The target is a DUF4259 domain-containing protein from Methylobacteriaceae.

Target sequence: MGAWGLGAFENDGAFESFCRVRDGKIDAIAQAFASALAQADYLEVDAGQNAVAAAEMVATAYDRPDRKLPDDIRDIIAAQAARIRDVPELIGQARASLARVLTDGSEIAELWDEVGESAEWRERVTDLDRRLNDIKGA

Starting nanobody, numbered sequentially along the chain: QVQLQESGGGLVQAGGSLRLSCVASGRTISSDVVVWFRQAPGKERKFVAAILDDFTLYAESVKGRFTISRDNAKNTVHLQMNSLKPEDTAVYYCHSLDTSGPKSYWGKGTQVTVSS

Predicted structure:
């Protein structure tokens, strides 16, 4: 599945949206969410990975990153954070996309099931959803 | 035992309006992500709109014409469709996602036909 860890950026699918955001193309975040939600019957792994990475970028922009996020990735997102925060709709889009990633017919979920790490991966995605939900609770 | 049932479809002239409902039984969907999809003959299902709490999201082709809303007292999600076009002709499905995964639920669909 082109992944080397459980983290949102430890896979090939995350690379595309991250590079676009690094280059100032913030619309890549909304596009990742729209792509995931549009895949009604089967969500392909690259789109699922991209949606999780995009959601992590939103959480990081609101100063709620994964504890293990590499400093260089965090700094790159921080440079775009104000622009990401200018689109508050991204919070709800991220949360809806994570729900899609976790449901049946999601290739990323199926692949983690096959390697026996589904529970830990789901805990990480659920923690990301919680961090996004806490933004609105402020 | 969870069931979603769409209703409110039918035949309408271009420029008209319809209001679709998706009623859930067997679980409360007030905290779910609920998504409307549509499927034209011979095409894949396409995203129309989604709702989670107060958040809504629309496909570009329906922005400004369609409004998704929920009525938690009736365990129901609605899709108000105004300024209908022949291109909106499709079977409309609601899909409810448990935000803690892995379960999701599909309705059986309701036909919307927009004549020119």
């Amino acid at each position: 599945m082109g992944a080397w860890g459980l983290g949102a950026f430890e896979n090939d699918g995350a690379f595309e949206s991250f590079c676009r955001v690094r280059d100032g193309k913030i619309d890549a975040i909304a596009q990742a969410f729209a792509s995931a939600l549009a895949q009604a019957d089967y969500l392909e792994v690259d789109a699922g990975q991209n949606a999780v990475a995009a959601a992590e970028m939103v959480a990081t922009a609101y100063d709620r990153p994964d504890r293990k996020l590499p400093d260089d990735i965090r700094d790159i997102i921080a440079a775009q954070a104000a622009r990401i925060r200018d689109v508050p709709e991204l919070i709800g889009q991220a949360r809806a996309s994570l729900a899609r990633v976790l449901t049946d017919g999601s290739e990323i979920a199926e692949l983690w099931d096959e390697v026996g790490e589904s529970a830990e991966w789901r805990e990480r995605v659920t923690d990301l959803d919680r961090r996004l939900n806490d933004i609105k609770g402020a | 035992q969870v069931q979603l049932q769409e209703s409110g479809g039918g035949l309408v002239q271009a420029g008209g309006s319809l209001r679709l409902s998706c009623v859930a039984s067997g679980r409360t969907i007030s905290s779910d992500v609920v998504v409307w999809f549509r499927q034209a003959p011979g095409k894949e299902r396409k995203f129309v709109a989604a709702i989670l709490d107060d958040f809504t999201l629309y496909a570009e082709s329906v922005k400004g014409r369609f409004t998704i809303s929920r009525d938690n007292a009736k365990n129901t999600v609605h899709l108000q469709m105004n300024s209908l076009k022949p291109e909106d002709t499709a079977v409309y499905y609601c899909h409810s996602l448990d935000t803690s995964g892995p379960k999701s639920y599909w309705g059986k669909g309701t036909q919307v036909t927009v004549s020119s």

All structures and binding effects described here come from computation, not measurement.

For the F55Y+P102G variant, the predicted strength of binding grew. In CDR2, Y55 kept the phenylalanine's contact with target G92 and also reached I91. In CDR3, G102 preserved the backbone hydrogen bond to target D104. Binder T99 gained contact with target A99 and L102, and binder S104 made a backbone hydrogen bond to target D104, although binder L97 lost target T103. Glycine's flexibility may have let the loop settle, but neither swap was tested alone. This became the working design.

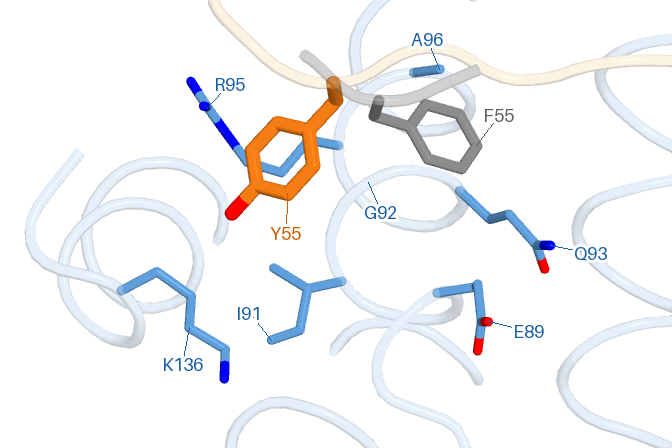
F55Y near target I91 and G92, with the old side chain in gray, the new one in orange and target residues in blue. Each close-up shows one of several predicted models, with close polar atoms joined by dashes; the text counts only contacts that most of the models share.

With D53E+T99Q, predicted binding went up. The longer glutamate at CDR2 position 53 retained the salt bridge to target R95 and added one to K136. Q99, like the threonine before it, lay against target A99 and L102. Both swaps were carried forward.

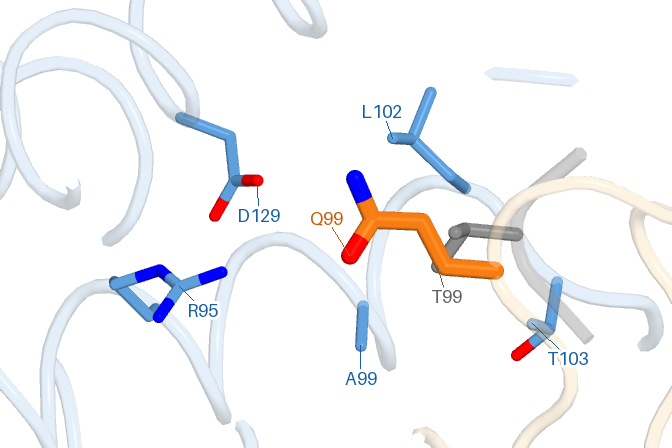
T99Q beside target A99 and L102.

The E53D+Y55F variant was predicted to bind about as strongly as the working design. D53 bridged only to target R95, while F55 kept target G92 but gave up the tyrosine's contacts with I91 and K136. Those extra contacts therefore seemed dispensable, hinting that positions 99 and 102 mattered more in the earlier gains. The working design kept E53 and Y55.

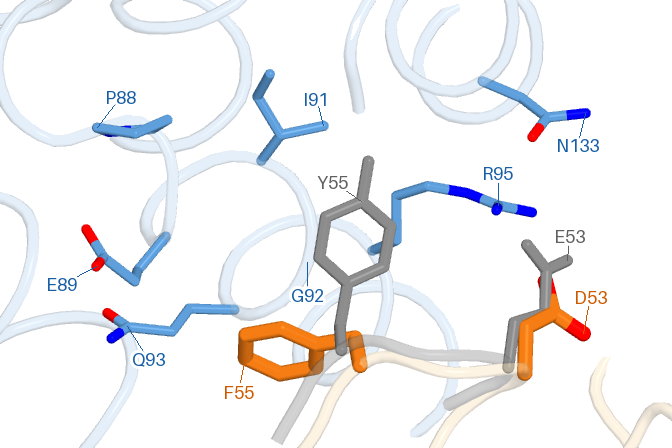
E53D+Y55F with target I91, G92 and R95.

V33F+K103N bound far worse in the prediction, and no reliable complex emerged. V33, in CDR1, had rested against target A96 and A99, whereas binder K103 had only grazed target T103 and D104. A phenyl ring may be too bulky against those helical alanines, though K103N could also have contributed.

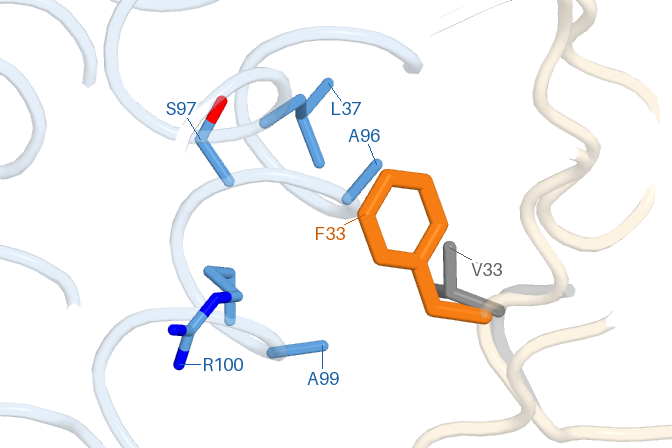
V33F laid onto the earlier design's pose, near target A96 and A99.

L52M+L97T sharply weakened predicted binding and left the binder's placement uncertain. L52 in CDR2 had leaned on target R95, and L97 in CDR3 on target A99 and R100. Leucine can cover the nonpolar stem of an arginine, which a flexible methionine or a short, polar threonine might do less well.

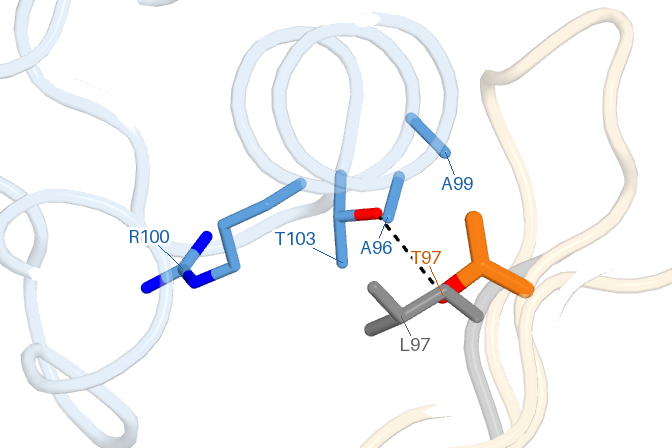
L97T near target A99 and R100.

For Y55R+G102F, the computed strength of binding held about level. R55 retained only target I91. F102 traded the backbone hydrogen bond with target D104 for contact with target L102 and R122. Binder R45 and L57 picked up target A40 and G92 respectively, while binder Q99 lost target L102 and binder S104 lost a hydrogen bond to target D104. Gains and losses may have cancelled, and neither swap was kept.

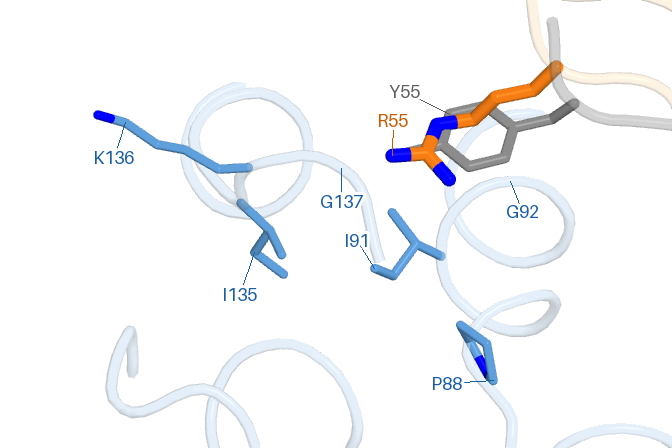
Y55R near target I91, G92 and K136.

With L52T+K103R, predicted binding dropped steeply. T52 no longer lay against target R95 and merely brushed G92 and A96, and neighbouring binder E53 lost its salt bridge to R95. R103 remained as peripheral as the lysine. The changed contacts point toward position 52, where leucine may help hold the arginine for its partner.

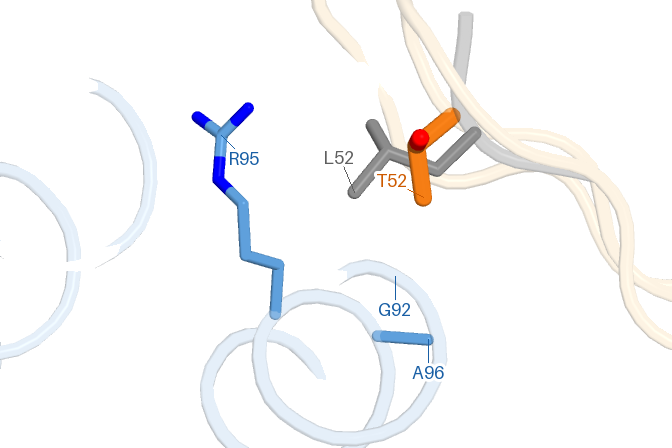
L52T with target G92, R95 and A96.

The H95Y+G102L variant was predicted to bind much less strongly than the working design, and could not be placed reliably. Binder H95, at the base of CDR3, had only skimmed target A40, while G102 had hydrogen-bonded to the backbone of target D104. Since a bulky phenylalanine had been accommodated at 102, size there is an unlikely explanation on its own; tyrosine may have crowded the loop's base.

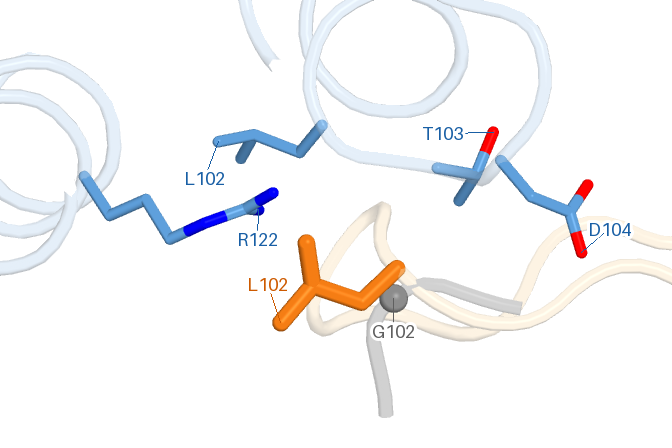
G102L laid onto the earlier design's pose, near target L102, D104 and R122.

V33S+Y55D was computed to bind far worse, without a trustworthy binding geometry. Small polar groups replaced both the valine against target A96 and A99 and the ring against target I91, G92 and K136. Losing nonpolar cover at either site could account for this.

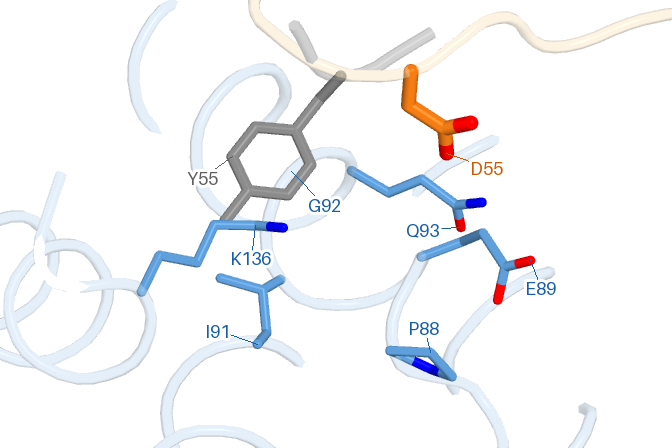
Y55D near target I91, G92 and K136.

Y55S+D98G greatly weakened predicted binding. S55 reached only target G92, and CDR3 position 98 stayed marginal, near target T103. Binder L52, T56 and L57 found new contacts with target A96, Q93 and A34 respectively, but binder V33 lost target A99, and binder Q99 lost both A99 and L102. The binder seems to have shifted away from that nonpolar patch.

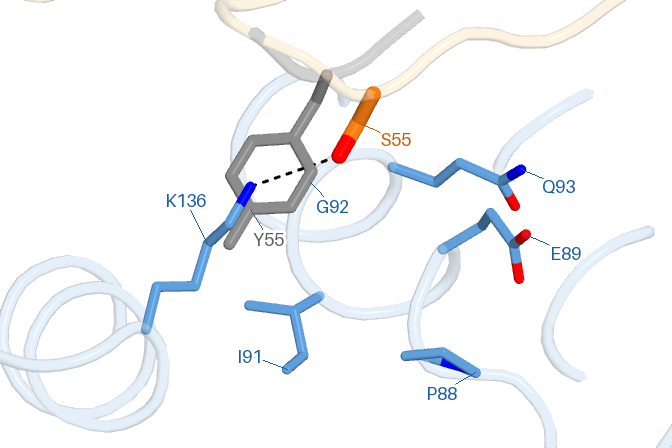
Y55S near target I91, G92 and K136.

For V33T+L52Y, the predicted strength of binding fell a long way. T33 kept target A96 but not A99, while Y52 still lay against target R95 and even added a hydrogen bond to it. That bond evidently did not compensate, perhaps because threonine brought a hydroxyl to a nonpolar spot or the ring fitted less well than leucine.

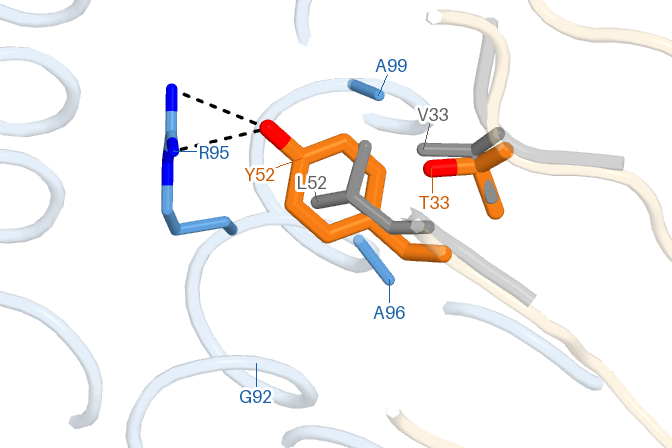
V33T+L52Y with target R95, A96 and A99.

With L57G+S104D, predicted binding went far down and the complex was poorly defined. Glycine removed the CDR2 side chain that had rested on target Q93. Aspartate replaced a serine hydrogen-bonded to target D104, probably bringing like charges together. Either could have been damaging.

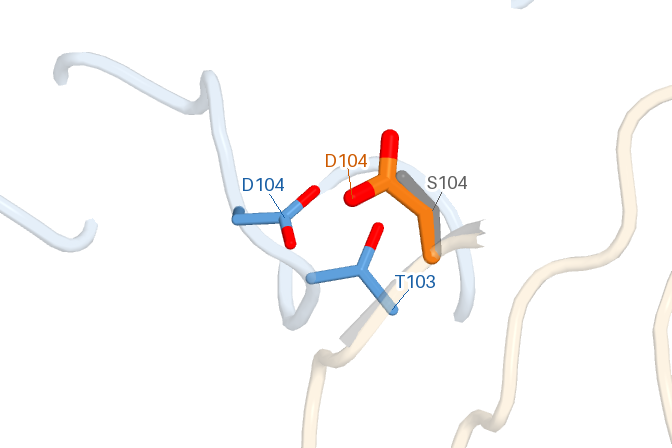
S104D laid onto the earlier design's pose, beside target T103 and D104.

The E53I+L57N variant was expected to bind much less strongly than the working design, again with no dependable placement. Isoleucine could not replace the glutamate's salt bridges to target R95 and K136, and asparagine offered less nonpolar surface to target Q93. Because aspartate had been tolerated at 53, charge probably matters more there than length.

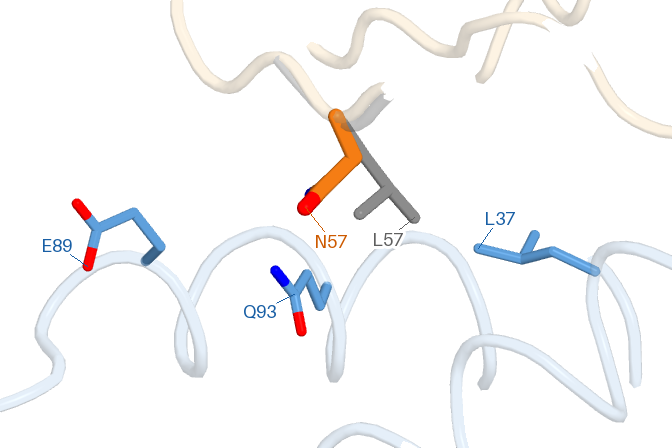
L57N laid onto the earlier design's pose, near target L37, E89 and Q93.

Y55E+K103R bound worse in the prediction. E55 formed a salt bridge with target K136 and still met G92, but lost I91. R103 again only grazed target T103 and D104. An exposed charge pair may be a poor substitute for a ring lying along the helix, although the effect of K103R was not separated.

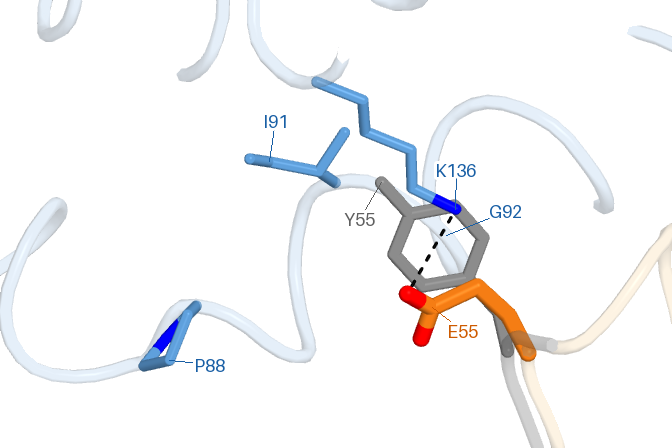
Y55E with target I91, G92 and K136.

Y55L+D98L markedly weakened predicted binding. L55 contacted only target G92, and L98 hardly engaged the target. Binder Q99 and G102 gained hydrogen bonds to target R95 and L102 respectively, but binder L97 and Q99 both lost target A99, and Q99 also lost its contact with target L102. As with Y55S+D98G, replacing D98 accompanied a looser CDR3 fit, so the aspartate may help shape the loop.

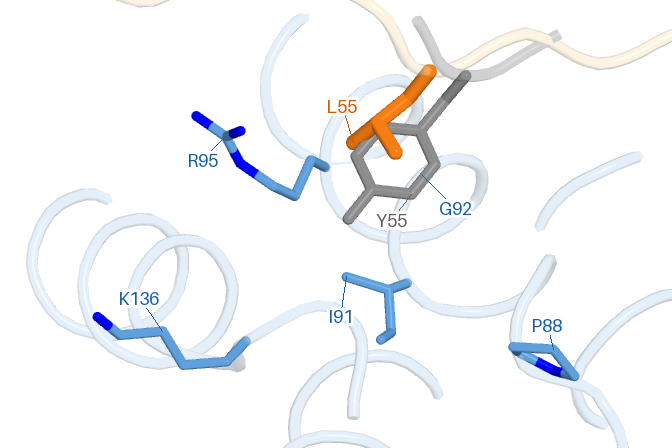
Y55L near target I91, G92 and K136.

For Y55F+K103S, the computed strength of binding shrank greatly. F55 retained only target G92, and S103 just brushed target T103. Binder L97 moved from target A99 to T103, binder Q99 lost target L102, and binder S104 lost its backbone hydrogen bond to target D104. Phenylalanine had been tolerated at 55 before, which casts suspicion on K103S; the lysine may support CDR3 despite its slight contact.

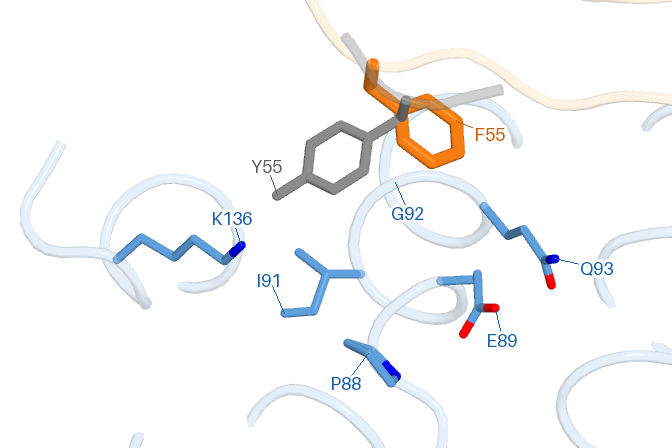
Y55F near target I91, G92 and K136.

With Y55F+Q99M, predicted binding went up. F55 now lay across target E89, G92 and Q93, leaving I91 and K136. M99 kept the glutamine's contacts with target A99 and L102 and extended to L98 and D129, though binder S104 lost a hydrogen bond to target D104. Methionine's long nonpolar side chain plausibly suits this leucine-lined patch, but it was not tested alone. Both swaps were kept.

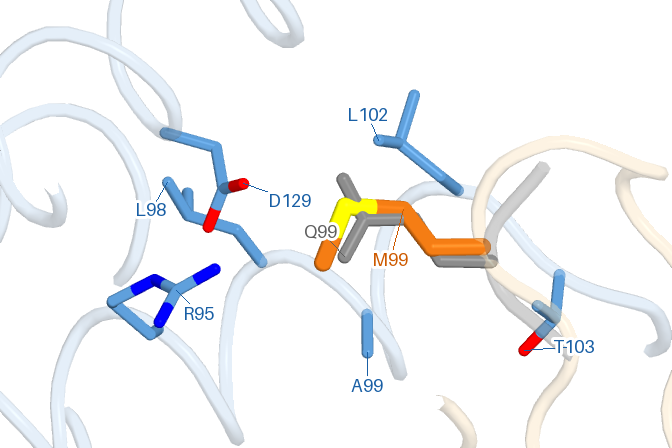
Q99M with target L98, A99, L102 and D129.

This last variant was the best overall, with a confidently modelled interface and far stronger predicted binding than the start. Its net changes were D53E+T99M+P102G.

Final sequence: QVQLQESGGGLVQAGGSLRLSCVASGRTISSDVVVWFRQAPGKERKFVAAILEDFTLYAESVKGRFTISRDNAKNTVHLQMNSLKPEDTAVYYCHSLDMSGGKSYWGKGTQVTVSS

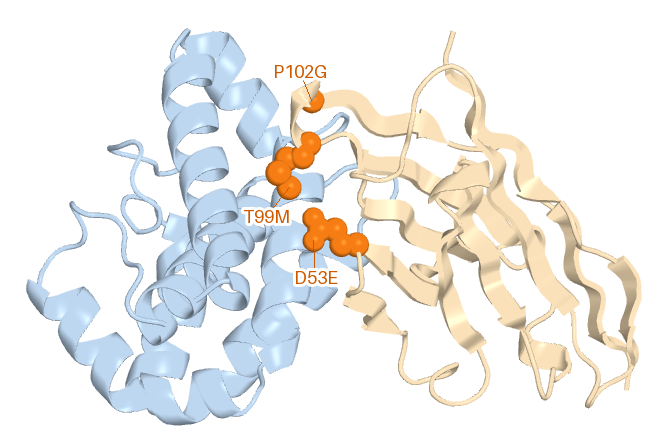
The final complex, with the target in pale blue, the binder in pale orange and the side chains that differ from the start as orange spheres.

The predictions favored close nonpolar cover of the target helix running from E89 to L102, with the caveat that every swap was tested in a pair. On the binder, that meant valine at 33 against target A96 and A99, leucines at 52, 57 and 97 against target R95, Q93 and A99/R100 respectively, and methionine at 99 against target L98 and L102. Position 55 did best with an aromatic ring over target G92, although arginine was tolerated in one pairing.

They also favored an acid at binder 53 for target R95, and glycine at 102 and serine at 104 for backbone hydrogen bonds to target D104. Binder framework residues F37, R45, F47 and W106, never varied, covered target L37 and A40.

The predictions argued against bulky or polar replacements for binder V33, replacing the three leucines, small or acidic residues at 55, removing the charge at 53, and putting an acid opposite target D104. Binder H95, D98 and K103 also looked best left alone: they made little contact, yet every variant that changed one was predicted to bind more weakly.